Designing a nanobody against a sigma-70 region 2 domain

A phenylalanine near the end of the target chain offers an aromatic ring beside a helical surface of hydrophobic and charged residues. The target is an RNA polymerase sigma-70 region 2 domain-containing protein from the FCB group, and the binder is a nanobody. Every structure and binding outcome here is computed, not measured.

Target: MPIMELISFARSGDQEAFTSLMRSHEGGIQSFCRRFTKKPDDAEDLVLETFVEAYLKLNQLRNSEAIAHWLRSIARNLCRSWYRKQRMGSPSFSSDP

Starting binder: QVQLVESGGGLVQAGGSLRLSCAASGYISLAGVIGWFRQAPGKEREGVAAMFPILDRILYADSVKGRFTISRDKGKNTVYLQMDSLKPEDTATYYCAAGDFRRRRVNWDQWGQGTQVTVSS

Structure prediction before any mutation:
Amino acid sequence: MPIMELISFARSGDQEAFTSLMRSHEGGIQSFCRRFTKKPDDAEDLVLETFVEAYLKLNQLRNSEAIAHWLRSIARNLCRSWYRKQRMGSPSFSSDP
Amino acid sequence: QVQLVESGGGLVQAGGSLRLSCAASGYISLAGVIGWFRQAPGKEREGVAAMFPILDRILYADSVKGRFTISRDKGKNTVYLQMDSLKPEDTATYYCAAGDFRRRRVNWDQWGQGTQVTVSS
């Protein structure tokens, strides 16, 4: 499926289209976050948060050919924010209601 | 808003298997998480397994790794917990839960009623 159609479907709320679009970029974002953090668990959390943020902000992507750069900029901002703050914890079952 | 309904609990002998189902009656966002917790009498509630729909990331408690498998049927909006090699210590009320993942934490704010699993010696 052409990338422009995937982006169009993802913008319309198609979760399968969004997942397909993001899987092709997962490796690059993983590598970026792992270079930024030394702990694999922290990197995995930042990767998840990057794609959650991308999902919520997909309508802000203006040029589909720039998606890799756009994702990296989201990841960079989240990694910088992580670096400046005390870490709260990993995604886990330990959070209470 | 989502409603969660568990099913599939019961009585089983040690070494046996059960499959729990959690039917969701609402939208589960890719920004969310759904999972299973359990609570035995006199013990604190503990996490068992979780699935983050974004990229289908899965986590298990150490005590169940290799024995339990979480999965989902996107078409039915249902999450499953396949429990194999059951032990008496797995006896508990099992709860399906859903929440939102932000800032590397999950806010578990939706809970099912629970289903009883009893594993006899």

Numbering runs sequentially along each chain, without an antibody scheme. Changes are always in the binder, and each trial is compared with the current lead, initially the starting design.

Trial 1 is S29D in CDR1, where serine grazes target Q15 and Y55. The predicted affinity comes out about even. Aspartate rests against Y55, but binder Y27 and I28 lose hydrogen bonds, so the effects may cancel. The starting design stays.

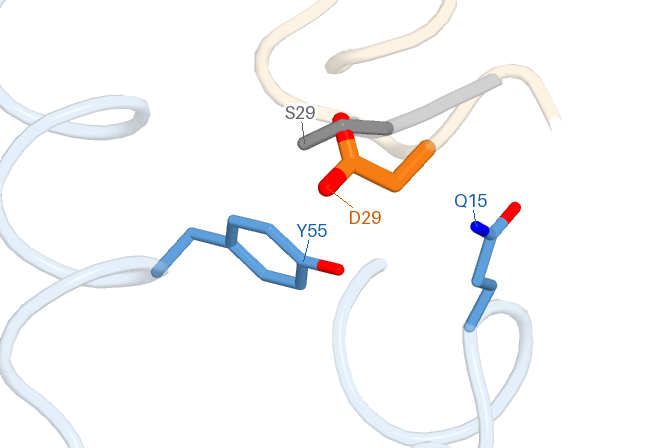
S29D beside target Q15 and Y55, with the old side chain gray, the new one orange and target residues blue. Only one of the repeated predictions is pictured each time, with dashes for its possible hydrogen bonds; the text follows the consensus of the predictions, so the two can differ.

Trial 2 is F52Y/L55I/L59W in CDR2. F52 touches target L48 and P91, L55 touches R23, E26 and F51, and L59 touches F93, the aromatic ring near the chain's end. With these applied, predicted binding is enhanced. Y52 keeps L48, I55 adds L48 and a backbone hydrogen bond to R23, and W59 reaches D96 and P97. CDR2 may sit better, though no single change can take the credit. This becomes the current lead.

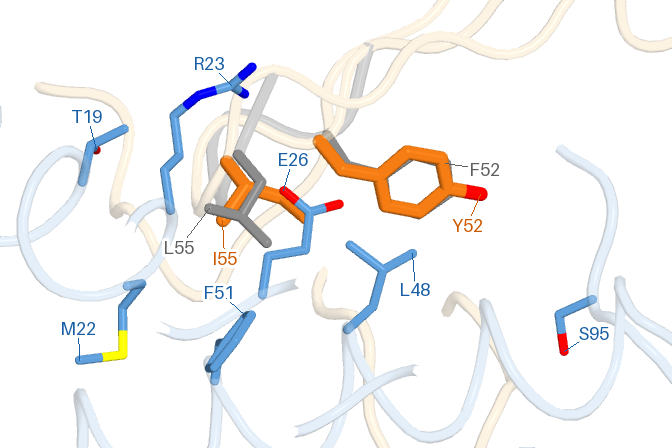
L55I and F52Y among target R23, E26, L48 and F51.

Trial 3 is Y52F/I58T/W59L. Y52 lies against target L48, I58 has no lasting contact, and W59 meets D96 and P97. The variant should bind less tightly. F52 keeps L48 and T58 stays clear, while L59 trades D96 and P97 for F93. Losing tryptophan's reach is a possible cause, and the changes are dropped.

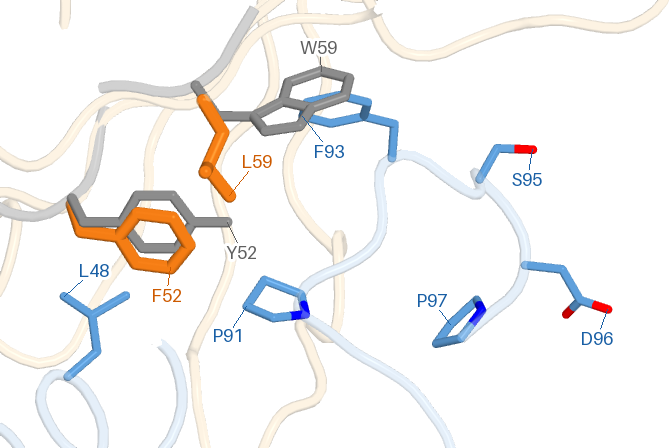
Y52F and W59L with target L48, F93, D96 and P97.

Trial 4 is V106G in CDR3, where valine only brushes target S95. All told, predicted binding is little different. Glycine makes no stable contact, and small gains elsewhere accompany lost hydrogen bonds to target E49. Valine apparently contributes little in this design, but it stays.

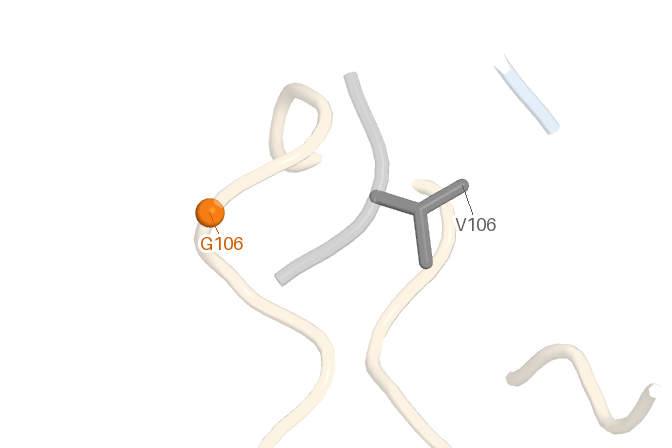
V106G with the old binder laid onto the new pose and no target residue close enough to draw.

Trial 5 is Y52V, replacing the ring against target L48. It yields a binder expected to grip far less firmly, and is rejected. No reliable pose emerges, so we can only infer that valine is too short to fill the ring's place.

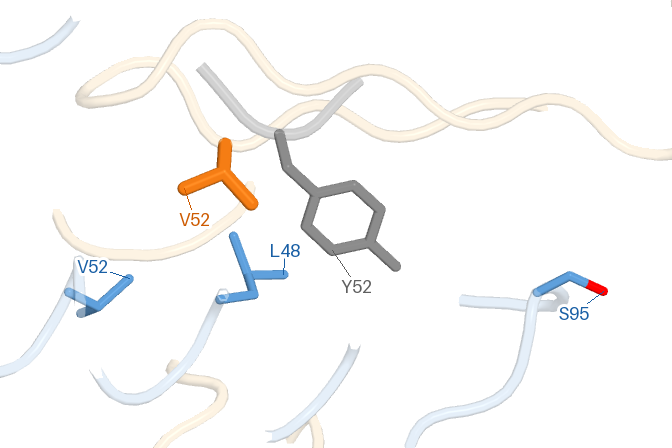
Y52V near target L48, V52 and S95.

Trial 6 is R105P in CDR3, where arginine skims target F93 and S95. When it is applied, binding should persist about unchanged. Proline stays clear of the target, and although backbone hydrogen bonds to E49 go, the position seems tolerant. The current lead stands.

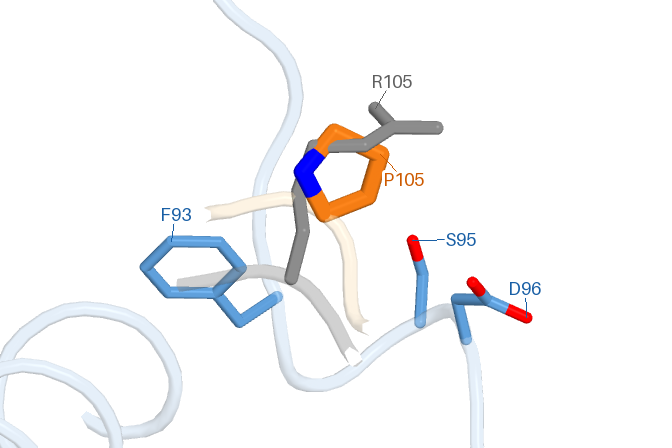
R105P near target F93, S95 and D96.

Trial 7 is Y52F alone, again at the ring on target L48. The computed affinity comes out ahead. F52 touches both L48 and F93, and binder R104 forms a backbone hydrogen bond with F93. Removing the hydroxyl probably suits these nonpolar neighbors, which points to the other changes as the trouble in trial 3. This becomes the current lead.

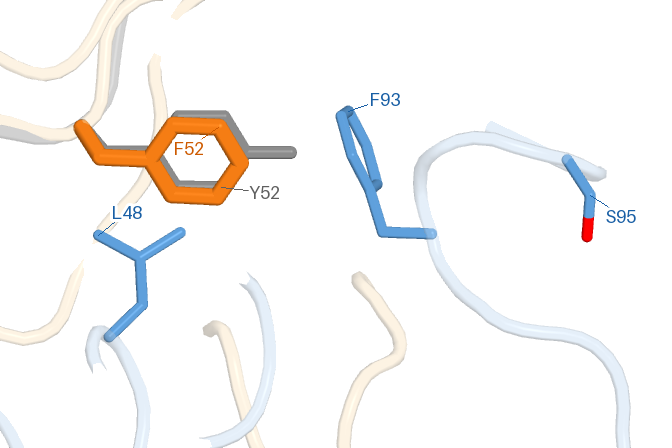
Y52F with target L48, F93 and S95.

Trial 8 is P53L in CDR2, where proline has only a glancing contact with target T19. With it applied, binding is presumably enhanced. Leucine touches T19 just as lightly, so the contacts do not explain the gain; removing proline may let the loop relax. The change is carried forward.

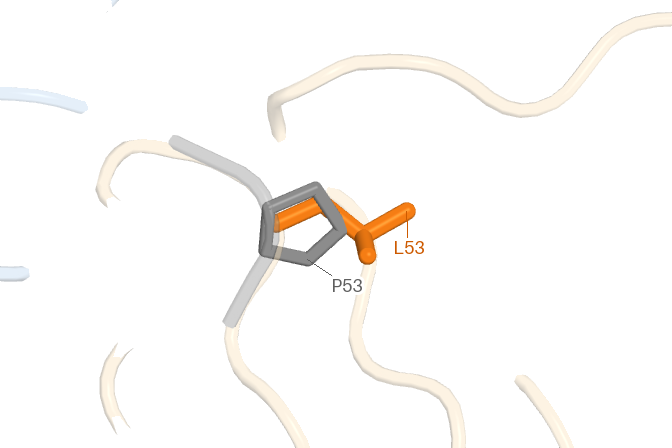
P53L, with no target residue close enough to draw.

Trial 9 is L30Y in CDR1, where leucine nestles against target Q15, F18 and Y55. The variant should bind far less tightly. Tyrosine keeps those partners and hydrogen-bonds to Q15 and T19, but binder Y27 loses its bond to target Y55. A larger, more polar group may displace its neighbors, so leucine stays.

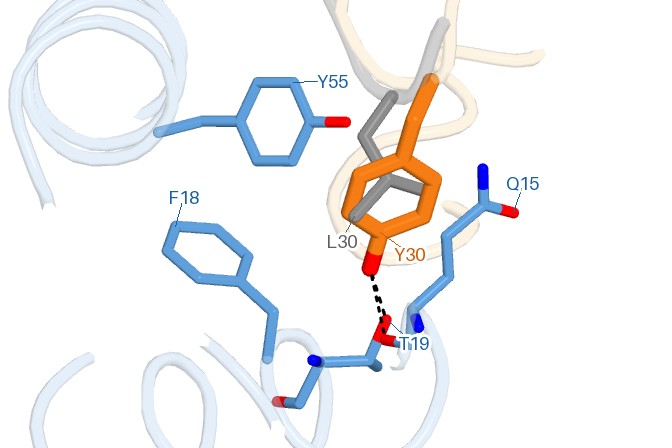
L30Y among target Q15, F18, T19 and Y55.

Trial 10 is R104M in CDR3. Arginine forms salt bridges with target D42 and D45 and touches W82 and S92. All told, the variant is predicted to bind more weakly. Methionine lies against the same aspartates without pairing with their charges, and several binder residues lose target F93. This acidic patch likely prefers a cation, and R104 remains.

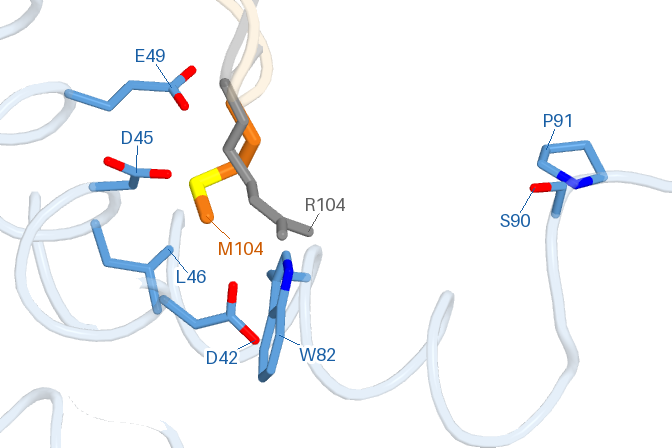
R104M with target D42, D45, L46, E49 and W82.

Trial 11 is I54F in CDR2, where isoleucine sits among target F18, F51, V52 and Y55. It yields a binder predicted to grip far less firmly, and is discarded. There is no trustworthy pose to inspect, but this hydrophobic pocket may be too tight for a ring.

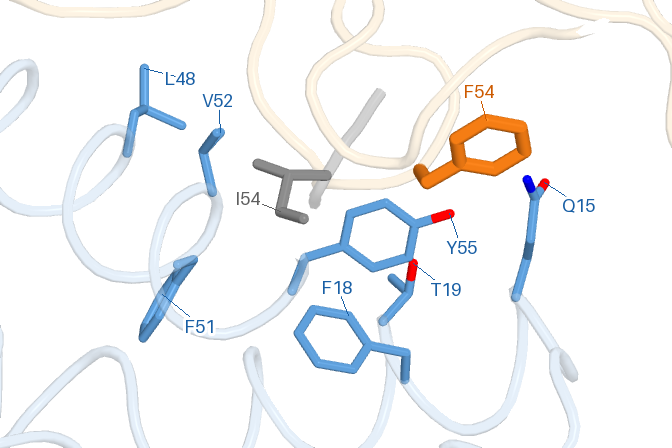
I54F laid onto the earlier design's pose, among target F18, F51, V52 and Y55.

Trial 12 is L30R, returning to the leucine on target Q15, F18 and Y55. When it is applied, binding should weaken. Arginine gains a salt bridge with E16 and hydrogen bonds to Q15 and T19, but leaves F18. As with tyrosine, polar bonds seem a poor exchange for a compact hydrophobic fit. Leucine stays.

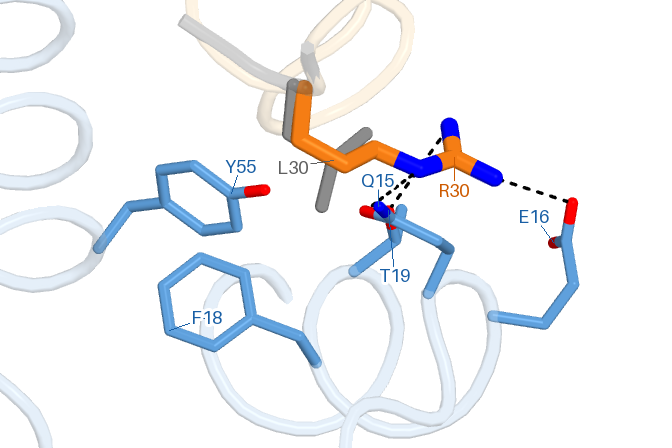
L30R among target Q15, E16, F18, T19 and Y55.

Trial 13 is F52L/R57K/R105M. F52 touches target L48 and F93, R57 pairs with E44 and touches L48, and R105 now has no lasting partner. The predicted affinity comes out far behind. K57 keeps the salt bridge and M105 stays clear, but L52 loses F93. The missing ring is a plausible culprit, echoing Y52V, though it is not isolated here. None is kept.

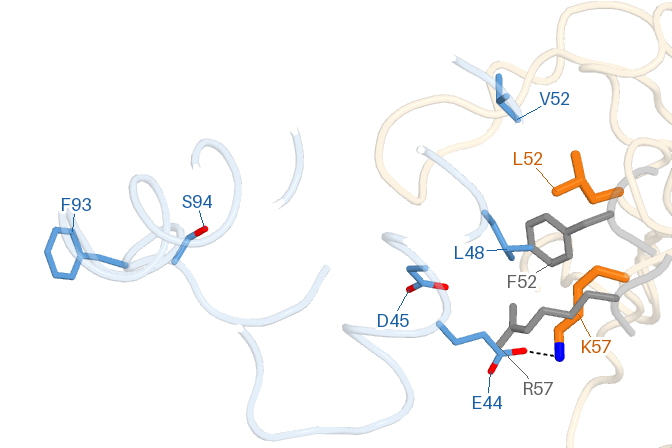
R57K and F52L with target E44, L48 and F93.

Trial 14 is V106L, at a valine that now rests on target F93. With it applied, predicted binding is greatly reduced. Leucine makes no stable contact. Glycine was tolerated in an earlier lead, so extra bulk may be the problem, or the position may matter more now that it meets F93. Valine stays.

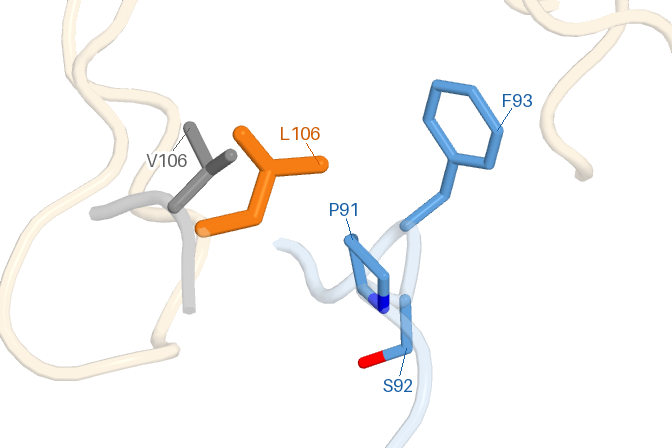
V106L near target P91, S92 and F93.

Trial 15 is Y27I/A31V/R105Y. Y27 hydrogen-bonds to target Y55, A31 grazes V52 and Y55, and R105 has no regular contact. The variant should bind far less tightly. I27 loses contact, V31 presses on V52 and Y55, and Y105 brushes S92. The lost hydrogen bond or crowding at position 31 could be responsible. The current lead stands.

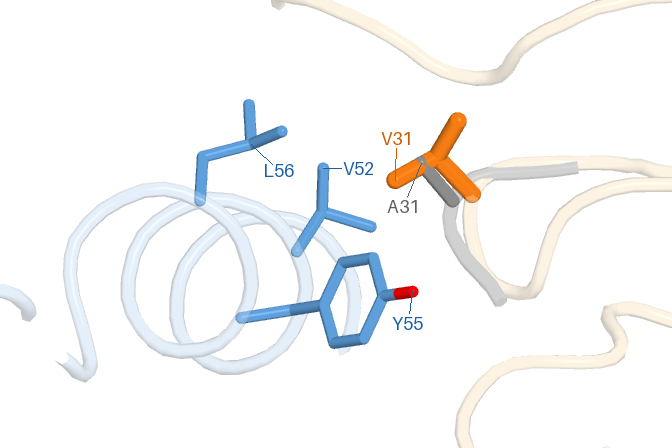
A31V against target V52, Y55 and L56.

Trial 16 is W59Q, where tryptophan covers target F93, S94 and P97. All told, the variant is expected to bind more weakly. Glutamine only skims D45 and F93, probably because it lacks a broad nonpolar face. Tryptophan is retained.

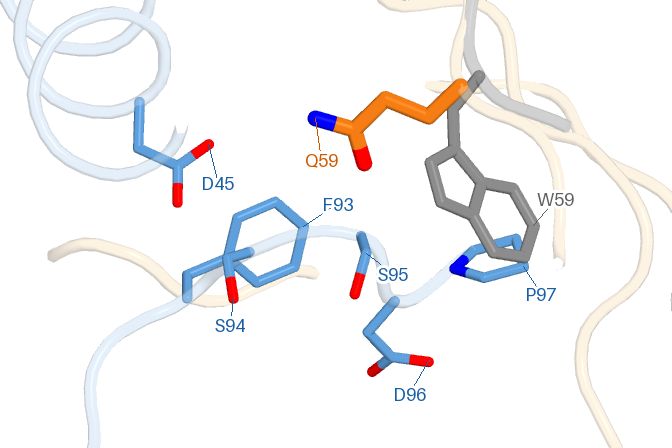
W59Q with target D45, F93, S94 and P97.

Trial 17 is I28H/A31M/F101R. I28 bonds to target Q15 through its backbone, A31 lightly touches V52 and Y55, and F101 in CDR3 lies on D45, L48 and E49. This yields a binder modelled to grip far less firmly. H28 keeps the bond, M31 reaches L56, and R101 forms salt bridges with D45 and E49. However, binder Y27 and W59 lose contacts, and binder R103 nears the like charge of target K85. The new ion pairs apparently cannot compensate, and the set is dropped.

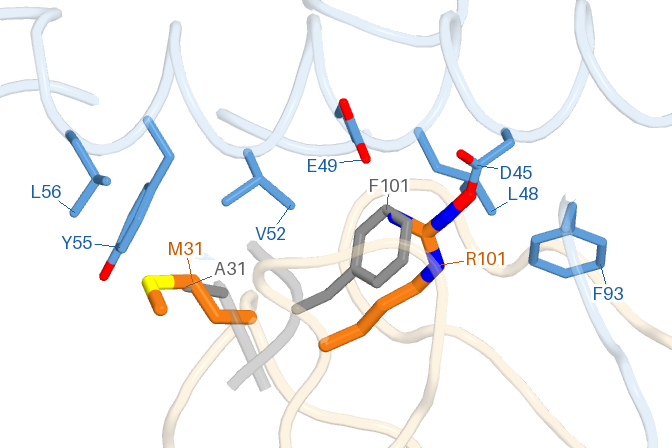
F101R and A31M with target D45, L48, E49, V52 and L56.

Trial 18 is F101L/R102A/R103Y. F101 lies on target D45, L48 and E49, R102 brushes E49, V52 and L56, and R103 bonds to E49 through its backbone. When these are applied, binding should weaken. L101 touches L48 and F93, A102 touches nothing steadily, and Y103 grazes E49 and K85. Less positive charge near an acidic surface may contribute, as may the lost ring. None is carried forward.

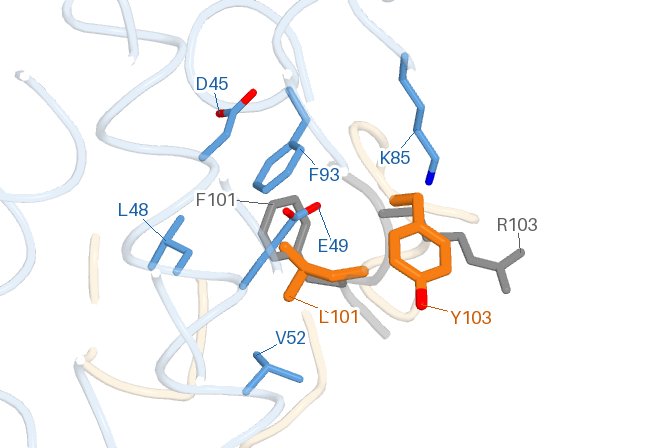
F101L and R103Y with target D45, L48, E49, K85 and F93.

Trial 19 is W59L alone, replacing the ring over target F93, S94 and P97. The computed affinity comes out far behind, and tryptophan stays. Leucine holds no contact, and binder V106 also loses F93. Together with W59Q, this suggests that hydrophobicity alone is insufficient and the large ring matters.

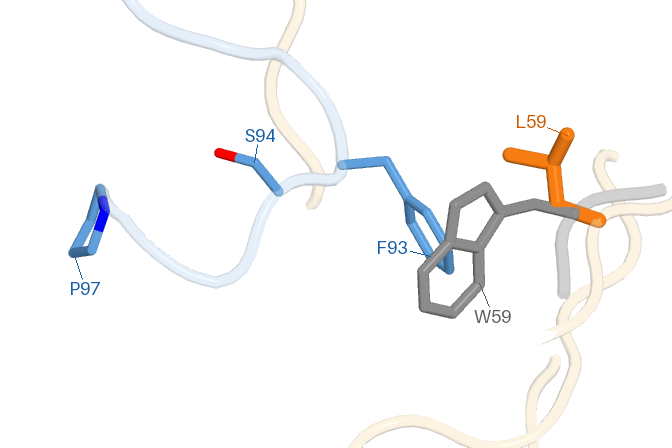
W59L near target F93, S94 and P97.

The best design overall comes from trial 8 and differs from the start by P53L/L55I/L59W. It is predicted to bind far better than the start, with a confidently modelled interface.

Final binder: QVQLVESGGGLVQAGGSLRLSCAASGYISLAGVIGWFRQAPGKEREGVAAMFLIIDRIWYADSVKGRFTISRDKGKNTVYLQMDSLKPEDTATYYCAAGDFRRRRVNWDQWGQGTQVTVSS

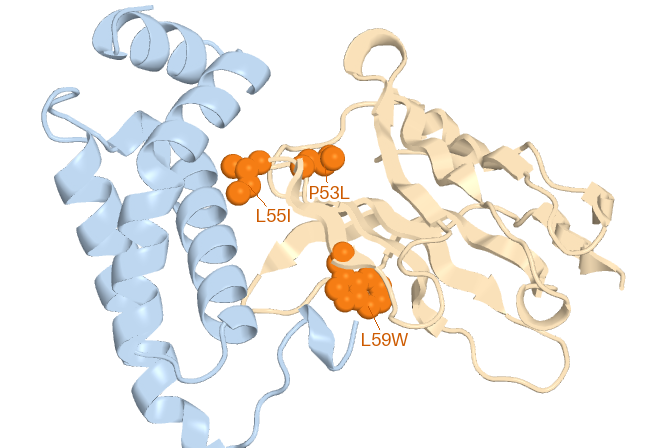
The final complex, with the target pale blue, the binder pale orange and side chains that differ from the start as orange spheres.

The predictions favor aromatic side chains around target F93: binder F52 linking it to L48, and W59 extending to P97, with a small V106 alongside. On the hydrophobic helical face around target F18, F51 and Y55, they favor the aliphatic binder residues L30 and I54, and leucine over proline at nearby position 53. Target D42 and D45 appear to want the positive charge of binder R104. Binder Y27, I55 and F101 and the salt bridges from D56, R57 and K74 complete the main contacts, though none is tested alone.

The predictions argue against shrinking the rings at binder positions 52 and 59, enlarging positions 30, 54 and 106, or neutralizing 104. On this target, added hydrogen bonds and salt bridges are not expected to repay the loss of a good hydrophobic fit.